The target was a 4'-phosphopantetheinyl transferase family protein from Ferrimonas.

Target sequence: MGLAEFSAPLNTKKLKEQQRDAVKALFGELNSDGELPDTWCHTPSGQPRFLDSDWRISISHTGQFVAVALCLNTAIGVDIQLEKNNKLHQYAEYLKWPKDQLFPRWCLYEATFKATQDITPDLIKKIGEINIPSNSDPFLCLDSWALCWSPVTGVSASLVCGDSLLKPSICTNLKFRPL

Starting nanobody binder, numbered sequentially along the chain: QVQLVESGGGPVEAGGSLRLSCAASGRTDSIYYMAWFRQAPGKEREFLSVLQWADGKASIADSVKGRFTMSRDPAKITVYLQMNGLKPEDTAVYYCAALRSPSPPGLVIFLGEGDWGQGTQVTVSS

Here is the predicted structure of the unmutated complex.
């Protein structure tokens, strides 16, 4: 799993283009040994996947940050979120989540959705009941392994592996990688 | 905006079947999910099913699993709710909703956000 920051965008259209370029650059660094496919496509629902490979990929971006997560033979989900997202603050009272856990739980919800493809409405309620470790230790989340951490001040990140047999070493060895 | 028109409601005897339709128009290229809800008099709106538009994958609420199914016709931009083994407890106004966000549908469905139809009445007599 890799994480990168890029220069501030001038506008929304330029931001999306910069995010795509940063994701490609980050993937190129992760694929420096050439063991991964050259590129990915998207499913009909818009999720990244590799054709003809057992590798799984998940991508997230927020503001000037991008994340790419990779796993062999199991589904994976990653989400990163700027903690200044006003939409989530508007929902805080409805969710009744602890305010210091709003963004970690939201990232966990999004990452869990990406890993499991669970479109049921009950998923967000189940995520609200999970005990997220304050020390960034890996934990079980609905039969999946999960990691919640802050890669830099003001950014929340979550990683979920769709197979509960995946070991925490993938989650605990990740380091922030600025561009 | 997406405009939604439900149809196919009406009176039905217990044990009977109905097929509800919901036709979408307007900015239908923005639809990520379609959903069915119902609301009985004096009760809160109840989630029944959600469908991911891109691939037609659907999820059905446990309360109606085995009796109700959700499907789509992408050419007509229409979703259906097939209701079998109807009971008097199924009497309600049935609503269709369109969700215009790629985010997981749970928060948006839970908050009642999205575009909503006017509803169609289903009345199940004993």
């Amino acid at each position: 799993m890799g994480l990168a920051e890029f220069s501030a965008p001038l506008n929304t259209k330029k931001l999306k283009e910069q995010q795509r370029d940063a994701v490609k650059a980050l993937f190129g660094e992760l694929n420096s040994d050439g063991e991964l496919p050259d590129t990915w496509c998207h499913t009909p629902s818009g999720q990244p996947r590799f054709l003809d490979s057992d590798w799984r990929i998940s991508i997230s971006h927020t503001g000037q940050f991008v994340a790419v997560a990779l796993c062999l033979n199991t589904a994976i989900g990653v989400d990163i979120q700027l903690e200044k997202n006003n939409k989530l603050h508007q929902y805080a009272e409805y969710l009744k989540w602890p305010k210091d856990q709003l963004f970690p739980r939201w990232c966990l919800y999004e990452a869990t959705f990406k890993a499991t493809q669970d479109i049921t409405p009950d998923l967000i309620k189940k995520i609200g009941e999970i005990n997220i470790p304050s020390n960034s230790d890996p934990f079980l989340c609905l039969d999946s392994w999960a990691l919640c951490w802050s890669p830099v001040t003001g950014v929340s990140a979550s990683l979920v592996c769709g197979d509960s047999l995946l070991k925490p070493s993938i989650c605990t060895n990740l380091k922030f990688r600025p561009l | 905006q997406v405009q939604l028109v439900e149809s196919g409601g009406g009176p039905v005897e217990a044990g009977g079947s109905l097929r509800l339709s919901c036709a979408a128009s307007g900015r239908t290229d923005s639809i990520y999910y379609m959903a069915w809800f119902r609301q009985a008099p004096g009760k809160e709106r109840e989630f029944l099913s959600v469908l991911q538009w891109a691939d037609g994958k659907a999820s059905i609420a446990d309360s109606v699993k085995g009796r109700f199914t959700m499907s789509r016709d992408p050419a007509k931009i229409t979703v259906y709710l097939q209701m079998n083994g109807l009971k008097p407890e199924d009497t309600a106004v049935y609503y269709c909703a369109a969700l215009r966000s790629p985010s997981p549908p749970g928060l948006v469905i839970f908050l009642g956000e999205g575009d909503w139809g006017q509803g169609t009445q289903v009345t199940v007599s004993s």

All structures and effects on binding were computational estimates, and none was tested experimentally.

The first mutant, Leu107→Ile + Ile109→Val + Leu111→Ala, altered the binder's CDR3. Leu107 had rested against target Tyr91, Leu95, Trp106 and Ile124, and Leu111 against Tyr91 and Tyr94, while Ile109 had no stable partner. Introducing these mutations left predicted affinity essentially unchanged, and the starting design remained the current lead. Ile107 kept the same hydrophobic neighbors, Ala111 only grazed target Tyr94, and Val109 reached target Pro121, so small gains and losses may have canceled.

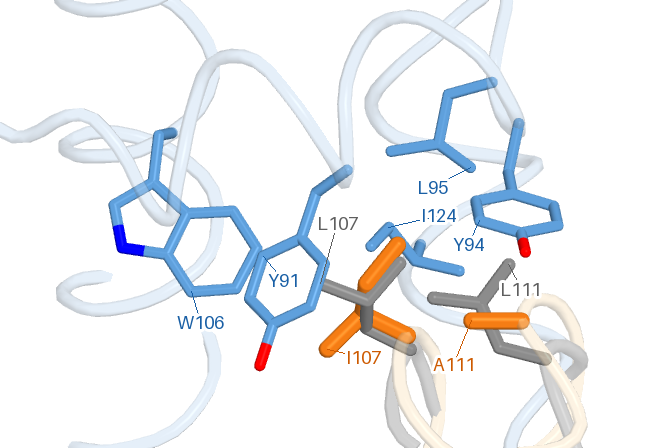
Leu107→Ile and Leu111→Ala near target Tyr91, Tyr94 and Trp106, with old side chains in gray, new ones in orange and target residues in blue. Here and below, any dashes link polar atoms that lie close in one sampled model; the text follows the consensus of the predictions, so the two can differ.

Next came Ser59→Trp + Ser103→Arg + Pro104→Leu. In CDR2, Ser59 had touched target Ile119; in CDR3, Ser103 had brushed target Glu110, and Pro104 had lain against the helical residues Tyr109, Glu110 and Phe113. This combination was predicted to weaken binding. Trp59 added target Thr120, but Arg103 found no lasting partner, Leu104 traded target Phe113 for Trp106, and binder Lys57 lost its hydrogen bond to target Gln117. The bulkier side chains may have unseated the loops.

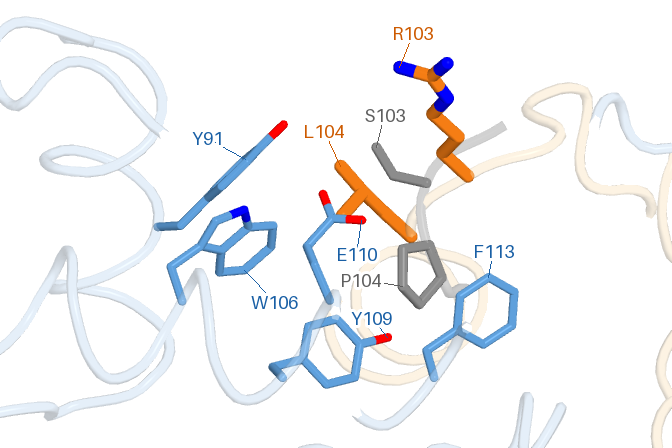
Pro104→Leu and Ser103→Arg beside target Tyr109, Glu110 and Phe113.

Pro104→Leu was then tested alone, replacing the ring that sat on target Tyr109, Glu110 and Phe113. Applied to the current lead, it was predicted to be detrimental. The complex could not be modeled reliably, but the result suggested that leucine was poorly accommodated here and had contributed to the previous loss.

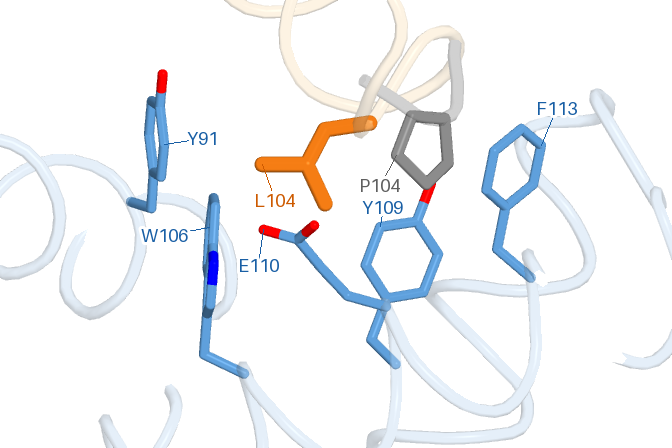
Pro104→Leu with target Trp106, Tyr109, Glu110 and Phe113.

Ser59→Asp + Pro104→Ser + Gly106→Leu changed the same proline, the serine on target Ile119, and a CDR3 glycine lying loosely against target Tyr109 and Pro121. Predicted binding fell sharply. No dependable binding mode emerged, although a charge beside hydrophobic Ile119 and crowding at the former glycine were plausible causes.

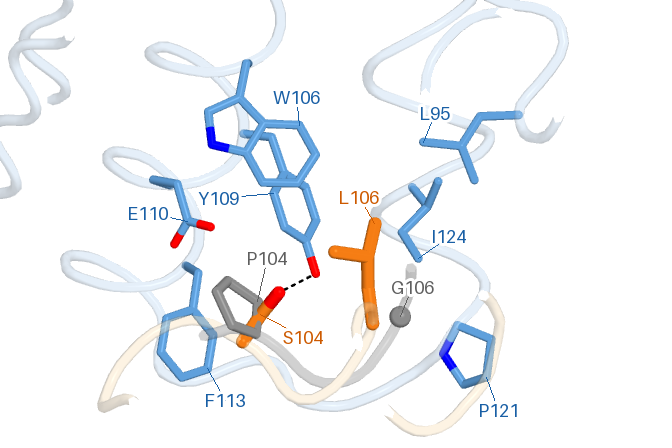
Pro104→Ser and Gly106→Leu near target Tyr109, Phe113 and Pro121.

In Val50→Leu + Phe110→Val + Leu111→Glu, the original CDR2 valine had contacted target Ile119. Phe110 had both packed and formed a backbone hydrogen bond with target Tyr94, and Leu111 had covered target Tyr91 and Tyr94. Compared with the current lead, the mutant lost predicted affinity. Its placement was uncertain, but shrinking one hydrophobic residue and charging another may have suited these aromatic rings poorly.

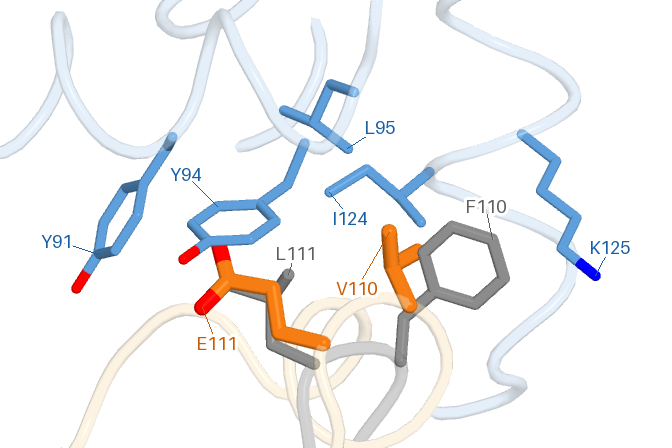
Phe110→Val and Leu111→Glu beside target Tyr91 and Tyr94.

Gly112→Leu added a side chain at a CDR3 position that had no consistent target contact. Its introduction greatly increased predicted affinity, and the mutant became the current lead. Leu112 lay against target Gln90, Tyr91 and Tyr94, while binder Val108 gained Tyr91 and binder Leu107 withdrew from target Tyr91, Leu95 and Trp106. The leucine probably buried additional helix surface as the loop rearranged.

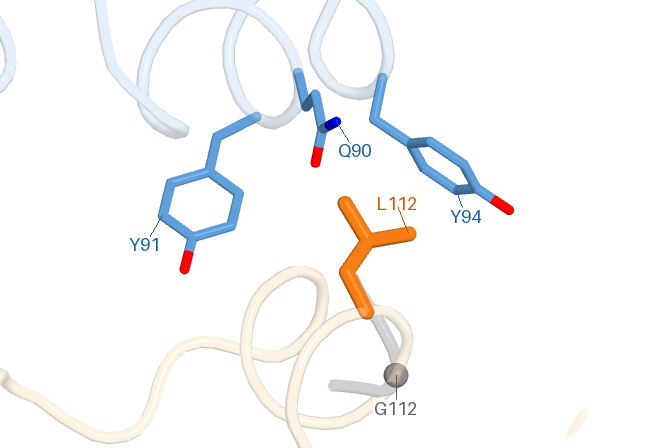
Gly112→Leu with target Gln90, Tyr91 and Tyr94, the old binder superimposed on the new pose.

Gln52→Arg + Pro104→Gly + Gly106→Ser followed. Gln52, in CDR2, had skimmed target Ser45 and Ile119. Both CDR3 residues had made backbone hydrogen bonds with target Tyr109, and Pro104 still packed against that helix. The screen predicted stronger binding, so all three mutations were carried forward. Gly104 formed a backbone hydrogen bond with target Glu110, Ser106 leaned on Tyr109, and Arg52 remained peripheral. The binder also shifted, bringing its Tyr32 onto target Ser45 and Gly46 and its Ala61 onto target Pro121. Glycine's flexibility may have allowed this, although its contribution was not isolated.

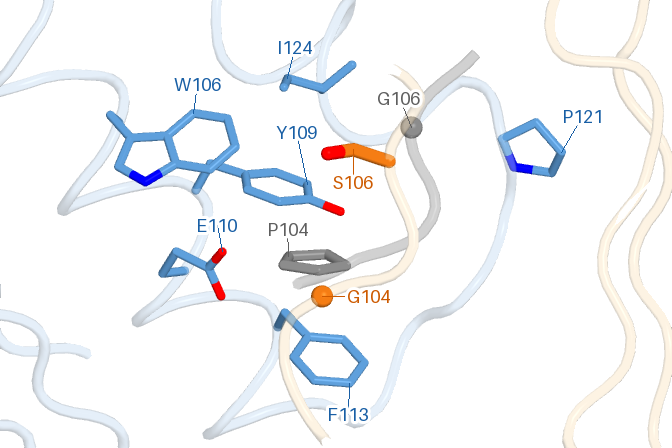
Pro104→Gly and Gly106→Ser near target Tyr109, Glu110 and Phe113.

Tyr32→Leu + Ser103→Tyr + Val108→Leu replaced that CDR1 tyrosine, a serine lightly touching target Glu110 and Phe113, and a valine set against target Leu95 and Trp106. The combination was predicted to be detrimental to binding. Leu108 extended to target Leu88 and Tyr91, and Tyr103 met Glu110, but Leu32 no longer held the target. The CDR1 loss may have outweighed the extra CDR3 packing.

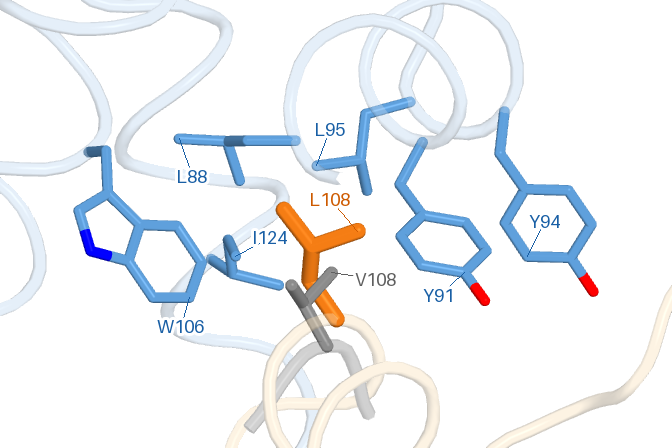
Val108→Leu among target Leu88, Tyr91, Leu95 and Trp106.

Tyr32→Leu + Pro105→Lys + Leu112→Phe again removed the ring on target Ser45 and Gly46. Pro105 had contacted target Phe113 and Ile119, and Leu112 had by now settled against target Lys87 and Tyr91. Predicted binding dropped steeply. Leu32 again lacked a partner, Lys105 gained a backbone hydrogen bond to target Tyr109 but lost Ile119, and Phe112 exchanged Lys87 for Gln90. Binder Leu111 also left target Tyr91, suggesting that packing had loosened at several sites.

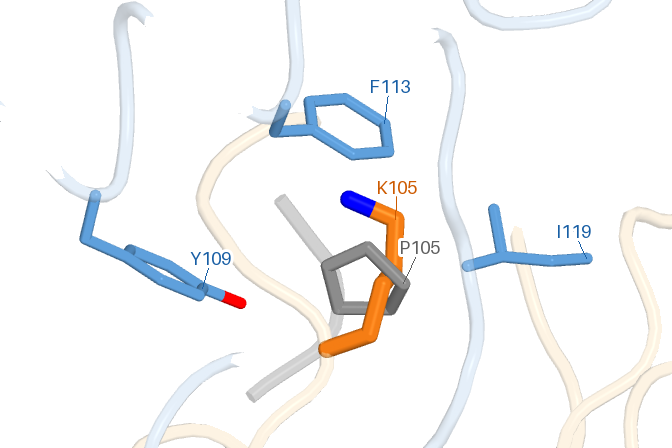
Pro105→Lys with target Tyr109, Phe113 and Ile119.

Tyr33→Glu + Arg52→Val + Val108→Ile altered a CDR1 residue resting on target Ile119, the peripheral CDR2 arginine, and the valine on target Leu95 and Trp106. Relative to the current lead, the mutant showed a large loss of predicted affinity. No trustworthy complex was obtained, though a carboxylate beside Ile119 was one likely liability.

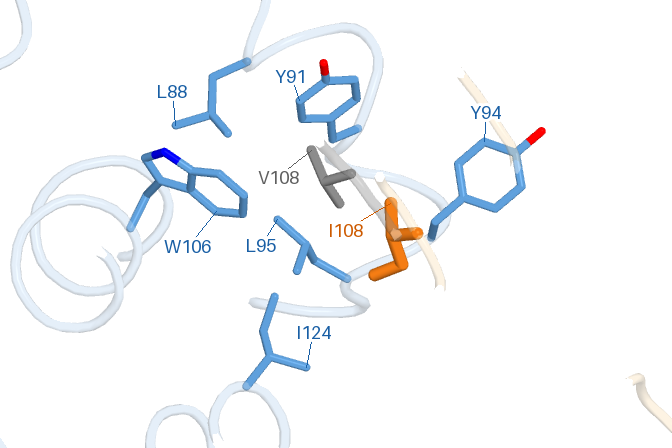
Val108→Ile near target Tyr91, Leu95 and Trp106.

Gly104→Pro + Ile109→Pro + Leu112→Gly restored two starting residues and replaced an isoleucine that now touched target Trp106. Gly104 had been hydrogen-bonded to target Glu110, and Leu112 had covered Lys87 and Tyr91. Introducing these mutations decreased predicted affinity. Pro104 recovered its earlier packing, but Pro109 disengaged and Gly112 scarcely reached target Tyr91, consistent with the leucine's earlier benefit.

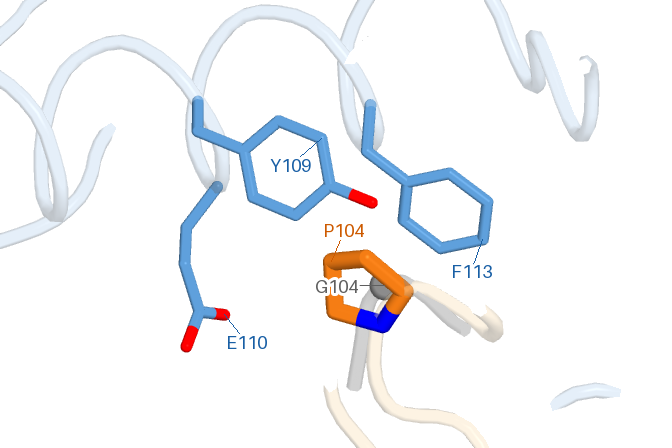
Gly104→Pro beside target Tyr109, Glu110 and Phe113.

Leu107→Tyr changed a CDR3 residue whose remaining partner was target Tyr94. It was predicted to leave binding about the same and was not retained. Tyr107 hydrogen-bonded to the Tyr94 backbone and reached target Ile124, while binder Tyr32 lost target Gly46. Position 107 thus seemed to tolerate a larger residue without profiting from it.

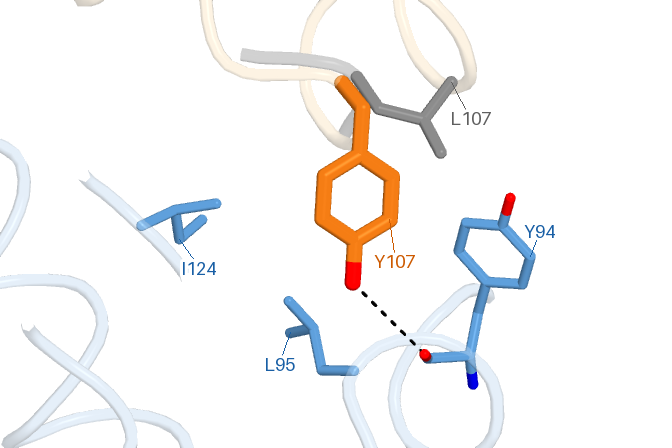
Leu107→Tyr with target Tyr94, Leu95 and Ile124.

Val50→Leu + Ser106→Arg + Ile109→Phe enlarged three binder residues, which had contacted target Ile119 and Pro121, Tyr109, and Trp106, respectively. The set was predicted to be strongly detrimental. Arg106 formed a salt bridge with target Glu110 and Phe109 stayed on Trp106, but binder Leu50 and Ala61 both lost target Pro121. The added bulk may have pried the binder off that loop despite the new charge pair.

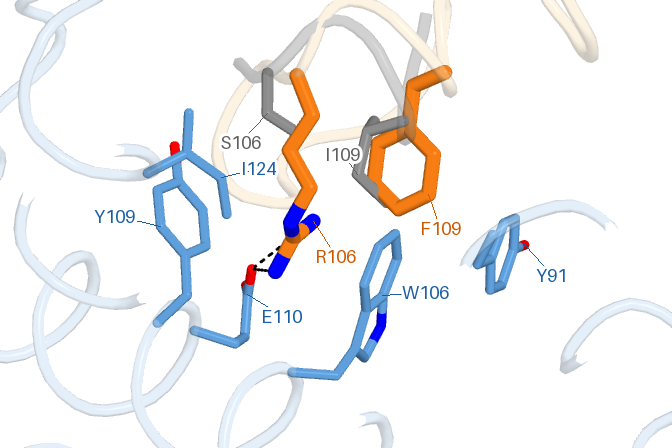
Ser106→Arg and Ile109→Phe near target Trp106, Tyr109 and Glu110.

Tyr32→Ser removed only the CDR1 ring lying on target Ser45 and Gly46. Predicted binding went down. Ser32 made no persistent contact, and binder Pro102 also lost target Gly46. Since leucine had likewise failed to engage here, the tyrosine's reach and flat face probably mattered.

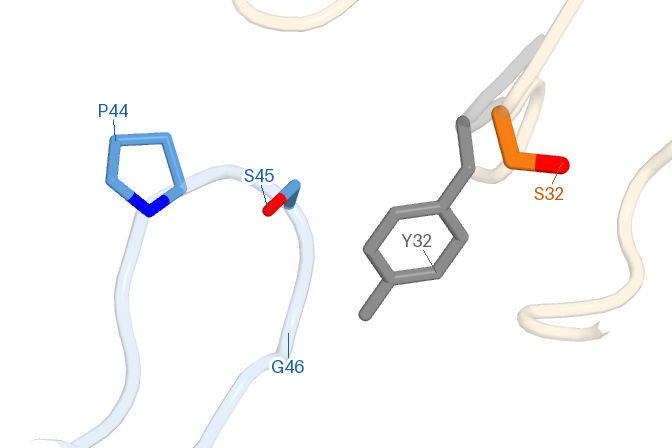
Tyr32→Ser beside target Pro44, Ser45 and Gly46.

In Tyr33→Met + Ser101→Thr + Ile109→Arg, the original Tyr33 had touched target Ile119 and Ile109 had touched target Trp106, whereas Ser101, in CDR3, had no regular partner. Compared with the current lead, the mutant gained predicted affinity, and its mutations were kept. Met33 spanned target Phe113 and Ile119, Arg109 retained Trp106 while forming a salt bridge with Glu110, and Thr101 remained unengaged. Flexible hydrophobic packing and charge pairing could each have helped, but neither was tested alone.

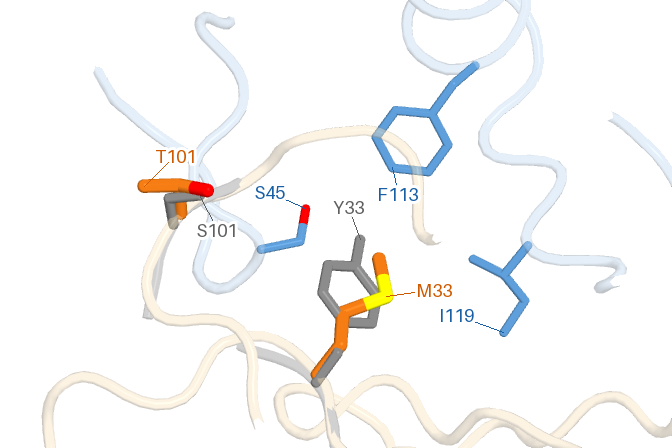
Tyr33→Met and Ser101→Thr with target Ser45, Phe113 and Ile119.

This mutant was the best design overall, with far stronger predicted binding than the start. It carried Tyr33→Met + Gln52→Arg + Ser101→Thr + Pro104→Gly + Gly106→Ser + Ile109→Arg + Gly112→Leu.

Final sequence: QVQLVESGGGPVEAGGSLRLSCAASGRTDSIYMMAWFRQAPGKEREFLSVLRWADGKASIADSVKGRFTMSRDPAKITVYLQMNGLKPEDTAVYYCAALRTPSGPSLVRFLLEGDWGQGTQVTVSS

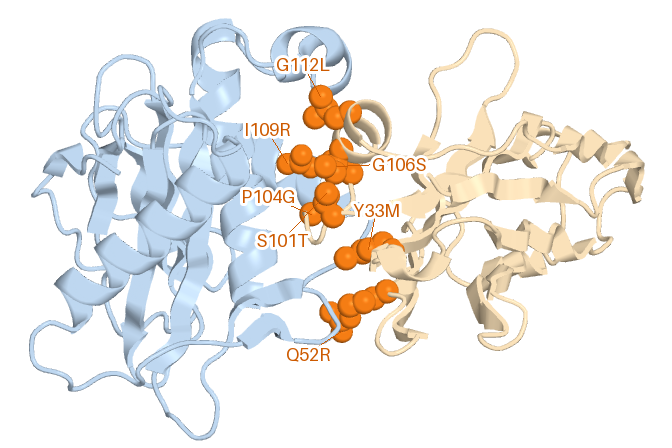
The final complex, with the target in pale blue, the binder in pale orange and side chains differing from the start as orange spheres.

The predictions favored aliphatic CDR3 residues against the target's helical surface of Leu88, Tyr91, Tyr94, Leu95 and Trp106. Leucine at binder position 112 had the clearest support, alongside Val108 and Leu111, while position 107 was permissive. Target Ser45 and Gly46 were best served by tyrosine at binder position 32. Target Phe113, Ile119 and Pro121 appeared to prefer uncharged partners, supplied by binder Met33, Phe47, Val50, Ala61 and Pro105. Small residues at binder positions 104 and 106 and an arginine at 109, paired with target Glu110, were favored as parts of combinations.

The predictions argued against leucine at binder position 104 and against removing Tyr32. Less directly, they disfavored charges facing target Ile119 or Tyr91 and added bulk at binder positions 50 and 106, even when the latter brought a salt bridge.